The target is an archaeal DUF190 domain-containing protein. Its site combines a helical face, a stretch rich in tyrosine and lysine, and a nearby arginine. The starting binder is a three-helix miniprotein of 93 residues. All structures and outcomes are computed rather than measured, and changes in binding reflect how a structure prediction model rates each variant's interface.

Target sequence: MNKIRTGALISFKVAGKNNHTKINRFCRDFYGYNDKSNKGKYIYKRDGFLNRYPHIKVQRGLIIIRIEDAEEIITLLEKYDAEIFMREIILLHADTEALNRSLNEKHTKKHMLNELE

Starting binder sequence: SNDEEYDRELDRGWAEWYRVKREGGPEAVLRYFERRTREAERAFEEAEREAEESEDPEEARKVVKRNYLRKAAYELMLEFAQEDAQEWRRRQQ

Predicted starting complex, target first:
């Protein structure tokens, strides 16, 4: 499987102390609202932009992704005027496994959707 | 739309946030949203169980959807509350 040795650590914050509409819209668009307990069975779940990419969510506003995905993620974050901090990092073994697991889930989901067409 | 309903749930969450924070500060907000999230989780699970036995599948799906979006909104508000409480604790020490 793919050997992912380096990644992008991205820390970000959308300013909106007095603008909860902006914060709500960002969270909906970026993270979505997925039912973790049903493993995505309900059609009213909403995947966020981040779900298109293999990633590790360390916490809200702090993610690890592949280097090749960083430009697209940063471009979206800039669209919401986020404060962004990014560093290229060397991944620990556990991080590489988590990213590979996330990558395989994307490929499996894509294959299933193509079969249903 | 689902997005509009989700946004309305979040707006309600923010109103609850400011009310509770004004009266009890960041740790009270954290405890509040911990409780409300657990309540929302149980309500969603109950709605799912009731939907499995429902004779009106369309109405059952609407109820499940409403509870799903409410649970999702409380989960997000809880994440905000955890971050706020952690920041407050660091400043106290």
């Amino acid at each position: 499987m793919n050997k992912i040795r380096t990644g992008a650590l991205i820390s970000f914050k959308v300013a909106g102390k007095n603008n909860h509409t902006k914060i709500n819209r960002f969270c909906r668009d970026f993270y979505g609202y997925n039912d973790k307990s049903n493993k995505g069975k309900y059609i009213y779940k909403r995947d966020g932009f981040l779900n298109r990419y293999p990633h590790i969510k360390v916490q809200r506003g702090l993610i690890i992704i592949r280097i090749e995905d960083a430009e697209e993620i940063i471009t979206l974050l800039e669209k919401y005027d986020a404060e962004i901090f990014m560093r290229e990092i060397i991944l620990l073994h556990a991080d590489t496994e988590a990213l590979n697991r996330s990558l395989n889930e994307k490929h499996t989901k894509k294959h299933m959707l193509n079969e249903l067409e | 739309s689902n997005d509009e309903e989700y946004d309305r749930e979040l707006d309600r969450g923010w109103a609850e946030w400011y009310r509770v924070k004004r009266e009890g500060g960041p740790e009270a907000v954290l405890r509040y949203f911990e409780r409300r999230t657990r309540e929302a989780e149980r309500a969603f699970e109950e709605a799912e169980r009731e939907a499995e036995e429902s004779e009106d599948p369309e109405e059952a799906r609407k109820v499940v959807k409403r509870n799903y979006l409410r649970k999702a909104a409380y989960e997000l508000m809880l994440e905000f509350a955890q971050e706020d409480a952690q920041e407050w604790r660091r400043r106290q020490q």

At the start, binder helix 1 lies along target H20, N24 and R28. Helix 2 touches target Y42, and helix 3 runs from target Y44 and Y33 to I23, C27 and R60. Each step edits the baseline, the best design so far.

## Step 1

Set against the baseline, D3->Y + W14->E + V64->I is predicted to bind far more weakly. Binder D3 forms salt bridges with target R28 and R46, W14 packs on target H20 and hydrogen-bonds to N24, and V64 rests on target Y42. The variant has no reliable pose, so its contacts are unknown. Removing both an acid and a large ring from helix 1 is a plausible cause.

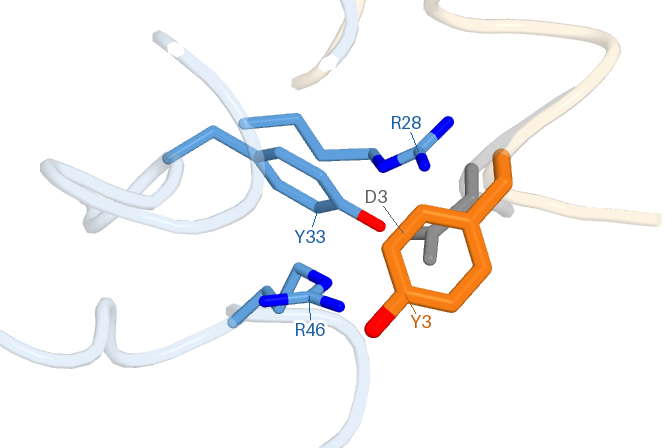
D3->Y overlaid on the earlier pose near target R28, Y33 and R46, with the old side chain gray, the new one orange and target residues blue. The close-ups each come from a single predicted structure, whose polar contacts are dashed; some don't hold up in repeat predictions, and the text doesn't count them.

## Step 2

The predicted effect of L10->A + D11->E + R61->H is improved engagement. The smaller A10 still packs on target N24, while the longer E11 trades a hydrogen bond to N24 for bonds to target H20 and T21. H61 packs on target Y44, where arginine had no stable contact. A less cationic side chain may suit this basic surface, although the edits cannot be credited separately. The variant becomes the baseline.

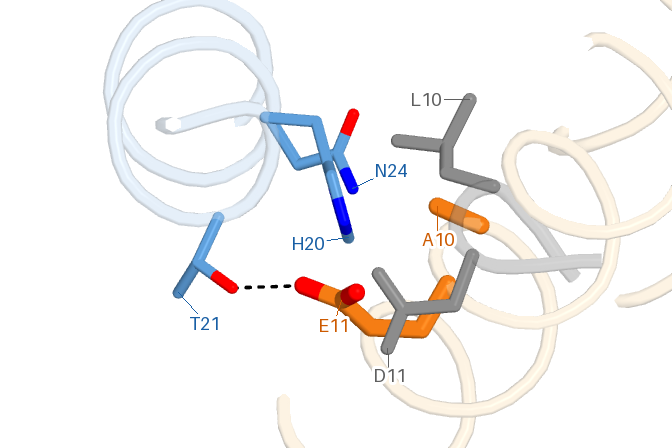
D11->E and L10->A beside target H20, T21 and N24.

## Step 3

Introducing D3->P + D7->W + F80->L produces a large loss in predicted binding. Both binder aspartates pair with target R28, and F80 packs on target I23, C27 and R60. The model cannot place the variant with confidence, perhaps because two complementary charges and an aromatic ring disappear together.

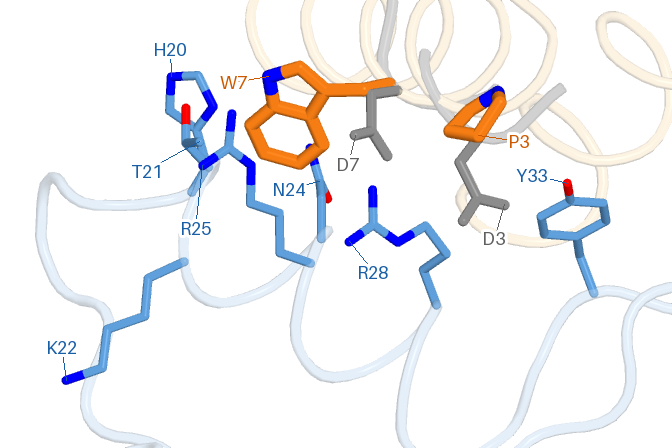
D7->W and D3->P overlaid on the earlier pose near target N24, R25, R28 and Y33.

## Step 4

E11->R + F44->H + F80->M is computed to be inferior to the baseline. R11 loses the hydrogen bonds to target H20 and T21, and H44 loses the packing on target Y42, as does nearby binder E48. M80 only grazes target R60, suggesting that a flexible chain covers the I23 and C27 patch less well than a flat ring.

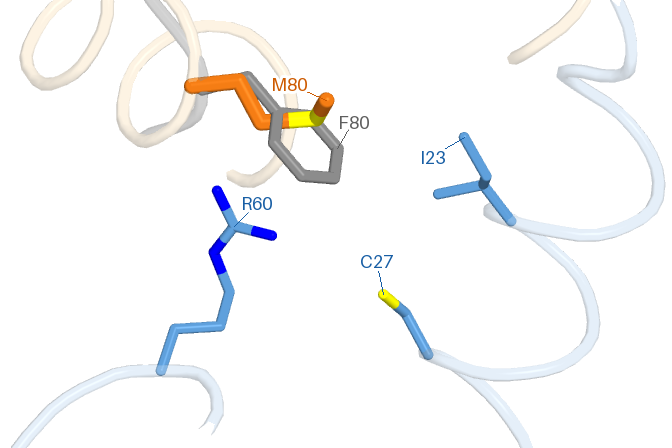
F80->M beside target I23, C27 and R60.

## Step 5

With D7->R + Y68->F + F80->K, predicted engagement is greatly reduced, and no dependable pose emerges. The edits reverse the charge facing target R28, remove the hydroxyl from a tyrosine bonded to the backbone of target D35, and put a cation where F80 packs against target R60. Any of these could be costly.

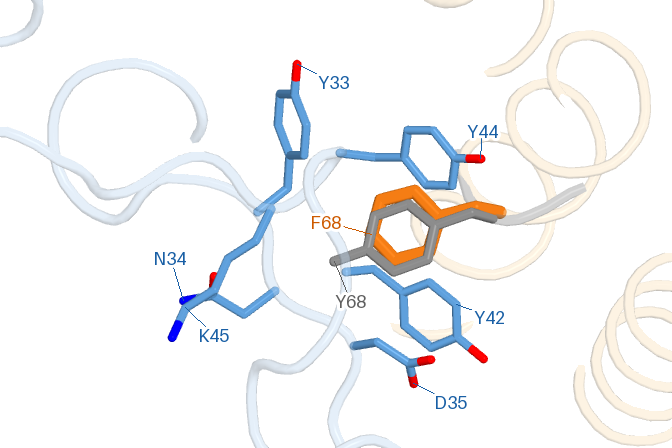
Y68->F overlaid on the earlier pose near target D35, Y42, Y44 and K45.

## Step 6

N2->M + D3->G + E79->H brings a large loss in modelled binding and leaves the pose uncertain. Binder N2 and E79 only brush target Y33 and R60, respectively, whereas D3 pairs with target R28 and R46 and hydrogen-bonds to Y33. Glycine can do none of this, making it the likeliest cause.

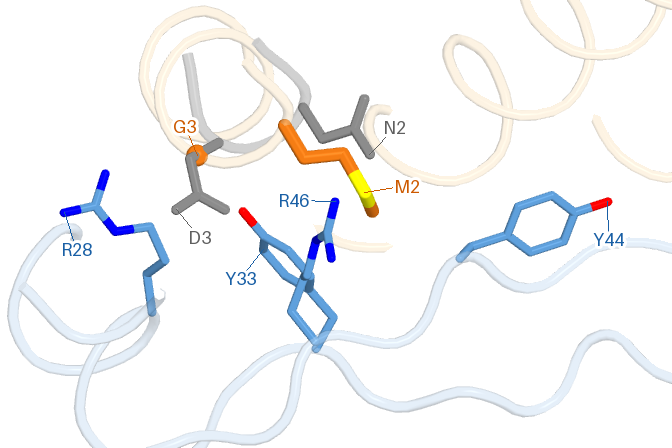
D3->G and N2->M near target R28, Y33 and R46.

## Step 7

Compared with the baseline, G13->L + D84->E is predicted to be superior. Neither position holds a target contact before or after, so direct contacts do not explain the gain. Both new residues favor helices more than the old ones and may steady the binder. Elsewhere, binder W14 and L76 gain packing on target N24, and Y68 on target Y33, while some contacts with target T21 and Y42 lapse. Both edits are carried forward.

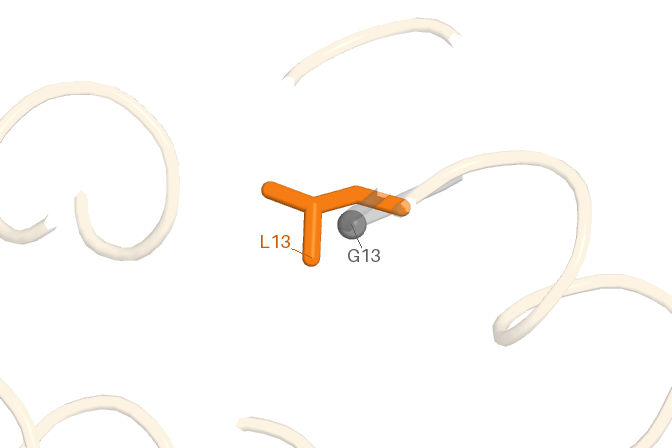
G13->L, with no target residue close enough to be drawn.

## Step 8

Predicted engagement is reduced with W14->F + Y68->Q + L69->M. F14 still packs on target H20 but loses N24, consistent with a smaller ring that lacks the indole NH. Q68 packs on target Y44 and bonds to its backbone, but gives up target Y33. M69 preserves the leucine's contact with that tyrosine.

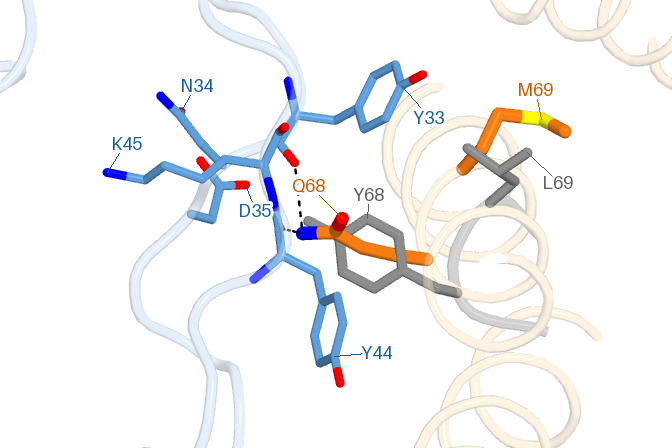
Y68->Q and L69->M beside target Y33, Y44 and K45.

## Step 9

Y6->W + D7->W + L76->H causes a large drop in predicted binding, with no trustworthy pose. In the baseline, Y6 packs on target R28 and Y33, D7 bridges target R25 and R28, and L76 packs on target N24 and C27. Two tryptophans may crowd the helical face while sacrificing the salt bridges, and histidine makes a nonpolar contact more polar.

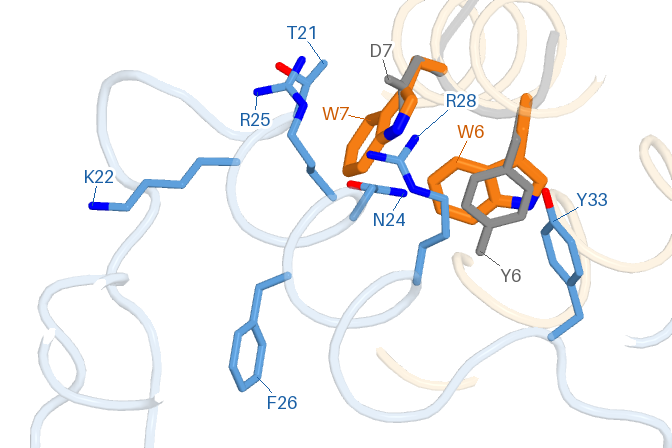
D7->W and Y6->W overlaid on the earlier pose near target N24, R25, R28 and Y33.

## Step 10

The W17->Y + E55->G + K71->L variant is computed to bind better than the baseline. Positions 17 and 55, the latter in a loop, have no lasting target contact in either design. L71 gives up a salt bridge with target D35 and packs on target K36, which binder F44 and Y68 now also contact. Replacing a cation with leucine may let this cluster gather around the lysine's hydrocarbon stem, though the edit is not tested alone. This becomes the baseline.

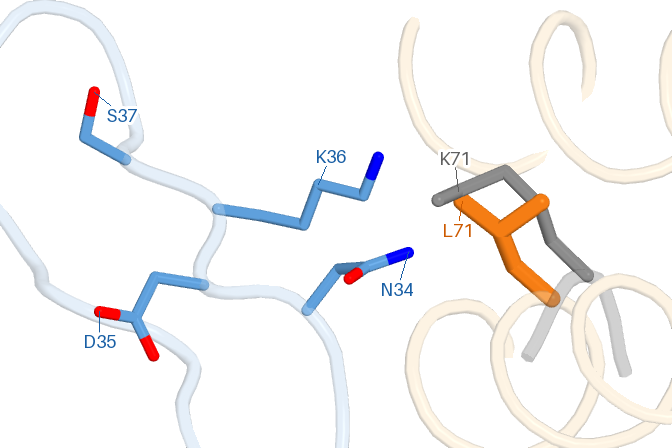
K71->L beside target N34, D35, K36 and S37.

## Step 11

Modelled engagement is far lower with D7->R + H61->R + V64->I, and the pose is unresolved. Binder D7 now pairs with target R25, H61 packs on target Y42 and hydrogen-bonds to Y44, and V64 packs on target Y44. Two added arginines may be repelled by the basic site.

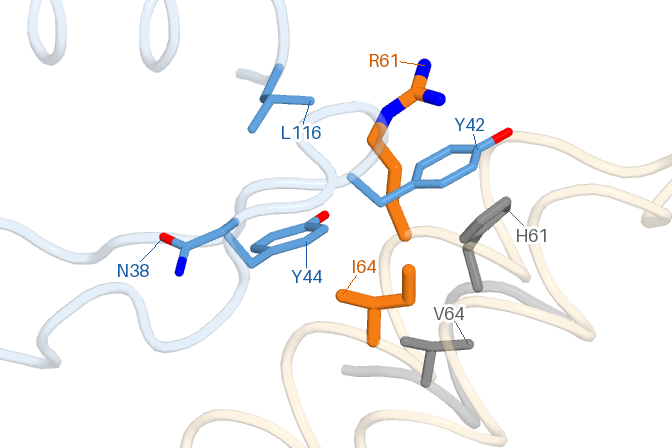
H61->R and V64->I near target N38, Y42 and Y44.

## Step 12

Introducing W14->M + E48->N + K65->L produces a large predicted loss, and the binder adopts a different pose. M14 retains none of the tryptophan's contacts with target H20 and N24. N48 bonds to target Q59 instead of the N38 backbone, and L65 packs on target L9, whereas lysine grazed target Y44. These new contacts accompany the displacement and evidently do not compensate.

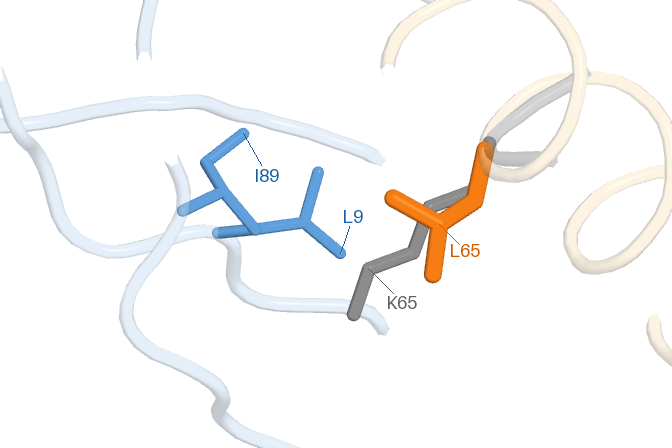
K65->L near target L9 and I89, with the old binder overlaid on the new pose.

## Step 13

A10->N + F80->D is predicted to be far inferior and yields no credible pose. Binder A10 fits against target T21 and N24, and F80 against target I23 and R60. Aspartate could in principle pair with the arginine, but it offers little surface for the isoleucine, which suggests that position 80 serves mainly for packing.

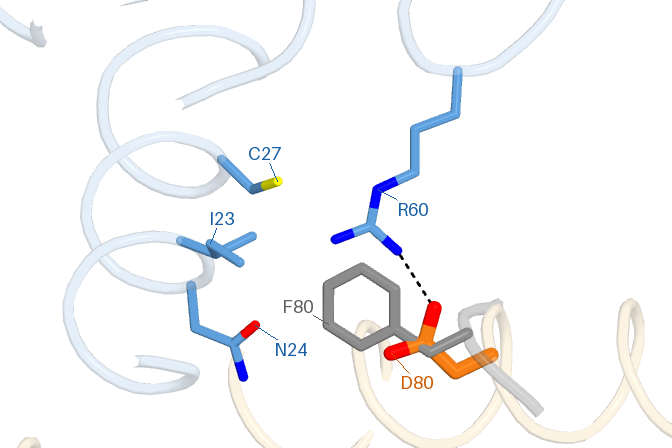
F80->D near target I23, N24, C27 and R60.

## Step 14

The predicted effect of D7->H + E83->I is sharply reduced engagement. H7 packs on and hydrogen-bonds to target T21 but loses the salt bridge with R25. I83 loses the salt bridge with target R60, and binder F80 also slips off that residue. The result suggests that a new neutral contact cannot replace charge pairs at both ends of the helical face.

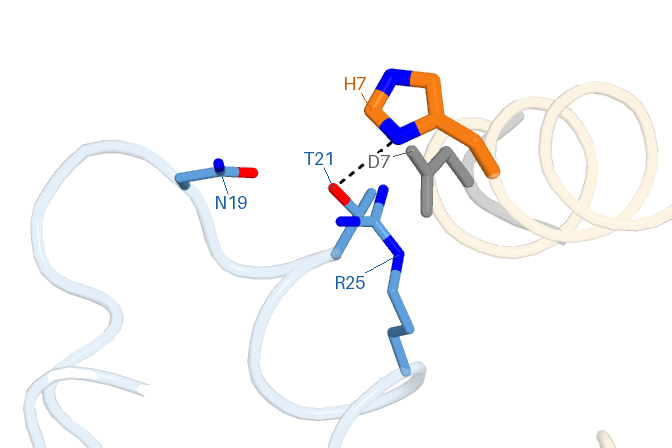
D7->H beside target N19, T21 and R25.

## Step 15

F44->L + E52->L + E83->Q lowers predicted binding. L44 packs on target N38 instead of K36 and Y44, and L52 loses a marginal contact with target N38 and K39. Q83 still touches target R60 but cannot form a salt bridge, so the missing ring and the missing charge may both matter.

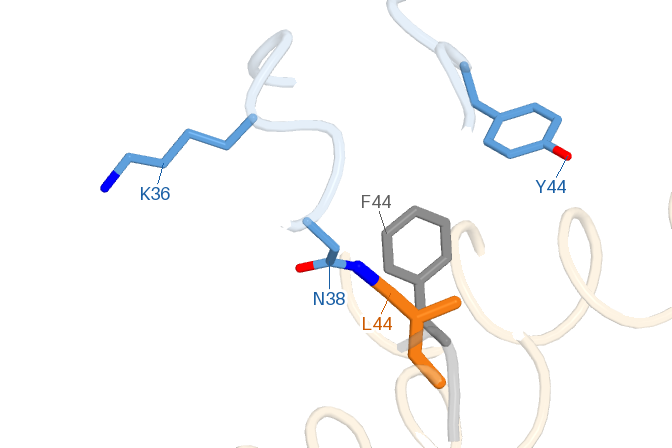
F44->L beside target K36, N38 and Y44.

## Step 16

Against the baseline, D7->R + F44->L + H61->R is computed to be far weaker, with no well-defined pose. It repeats the two arginines of step 11 and removes the ring that packs on target K36 and Y44. The shared outcome casts suspicion on the arginines, particularly R7 facing target R25, without separating them.

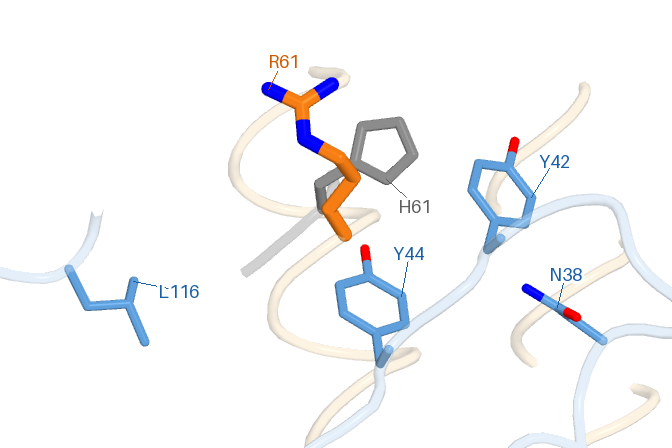
H61->R near target N38, Y42 and Y44.

## Step 17

Expected engagement is reduced with F44->V + E52->K + E83->A. None of the new side chains keeps a target contact. Valine is probably too short to reach target K36 and Y44, and alanine cannot pair with target R60. Binder Y68 also loses target Y33, N34 and K36, hinting that F44 supports the surrounding cluster.

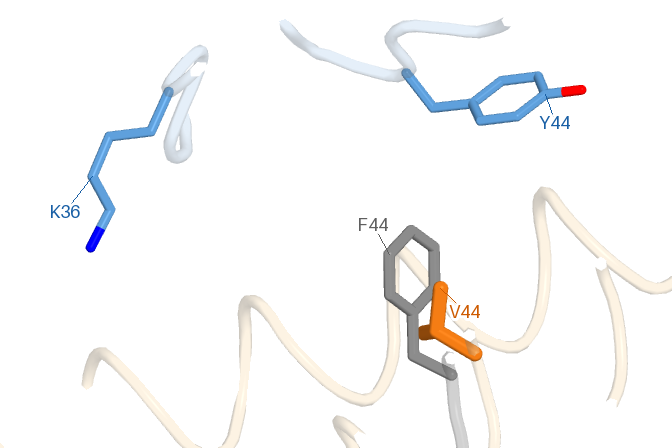
F44->V beside target K36 and Y44.

## Step 18

A10->R + Y18->E + R35->Y produces a large loss in predicted binding, and the variant cannot be placed reliably. Arginine may be too bulky for the space against target T21 and N24, although leucine occupied position 10 at the start. Glutamate removes the ring that packs on and hydrogen-bonds to target H20. Binder R35 has no regular target contact to lose.

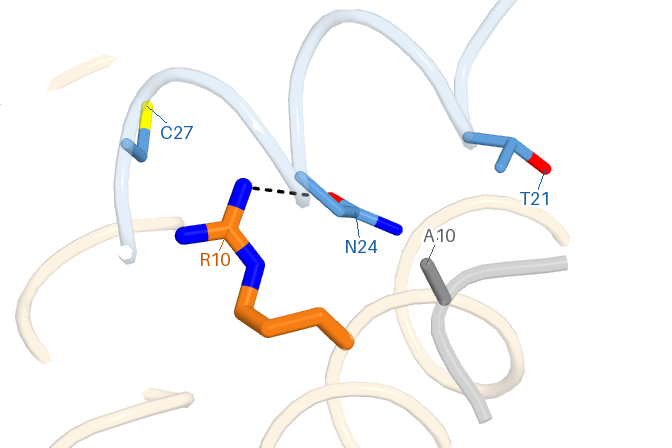
A10->R near target T21, N24 and C27.

## Step 19

D7->R + W14->E + Y68->F is predicted to be far inferior, again without a settled pose. The edits reverse the charge opposite target R25 and remove the indole from target H20 and N24. They also strip the hydroxyl from Y68, which in this baseline hydrogen-bonds to the backbone of target N34, Y44, K45 and R46. Each is a plausible contributor.

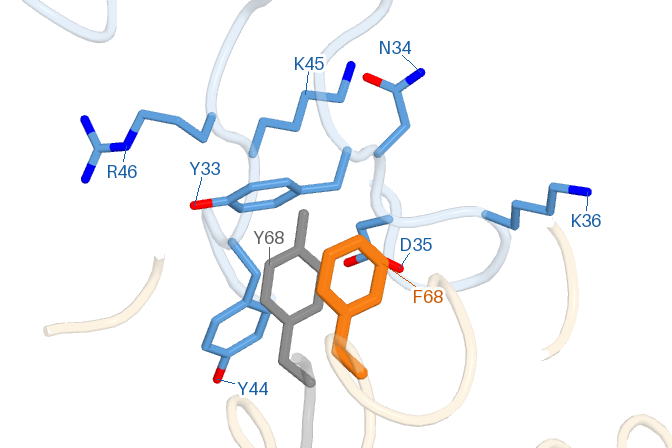
Y68->F near target Y33, N34, K36, Y44, K45 and R46.

## The final design

The best design is the one from step 10, carrying L10->A + D11->E + G13->L + W17->Y + E55->G + R61->H + K71->L + D84->E. It is predicted to bind far better than the start, with a confidently modelled interface.

Final binder sequence: SNDEEYDREAERLWAEYYRVKREGGPEAVLRYFERRTREAERAFEEAEREAEESGDPEEAHKVVKRNYLRLAAYELMLEFAQEEAQEWRRRQQ

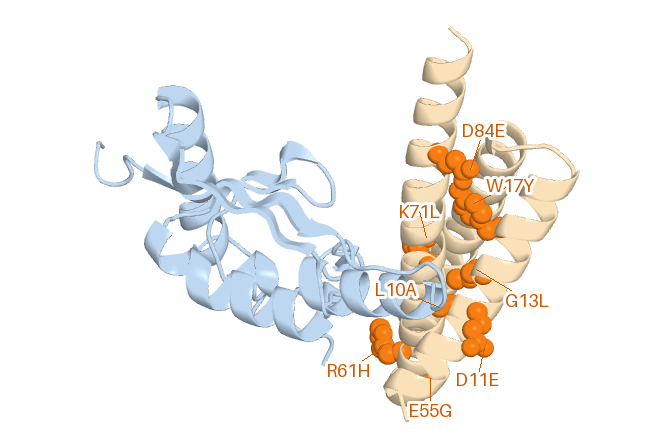
The final complex, with the target pale blue, the binder pale orange and side chains that differ from the start as orange spheres.

## What the predictions favor

Because every step combines edits, these preferences are inferences. The predictions favor acids opposite the target's arginines: binder D3 against R25 and R28, D7 against R25, and E79 and E83 against R60. Along the target helix, they favor compact A10 and the longer acid E11 near target T21, with W14 and Y18 supplying both rings and hydrogen bonds at target H20 and N24. Nonpolar L76 and F80 cover target C27 and I23.

At the tyrosine-rich stretch, the favored arrangement centers on binder Y68, which combines packing with bonds to the target backbone. Binder F44 and L71 pack on target K36, and H61 engages target Y42 and Y44. Helix-favoring residues away from the interface, such as L13 and E84, may also help.

The changes to avoid are those that recur in variants with weaker predicted binding: removing the acids at binder positions 3, 7 or 83, replacing the aromatics at 14, 44, 68 or 80, and adding positive charge opposite this already basic site.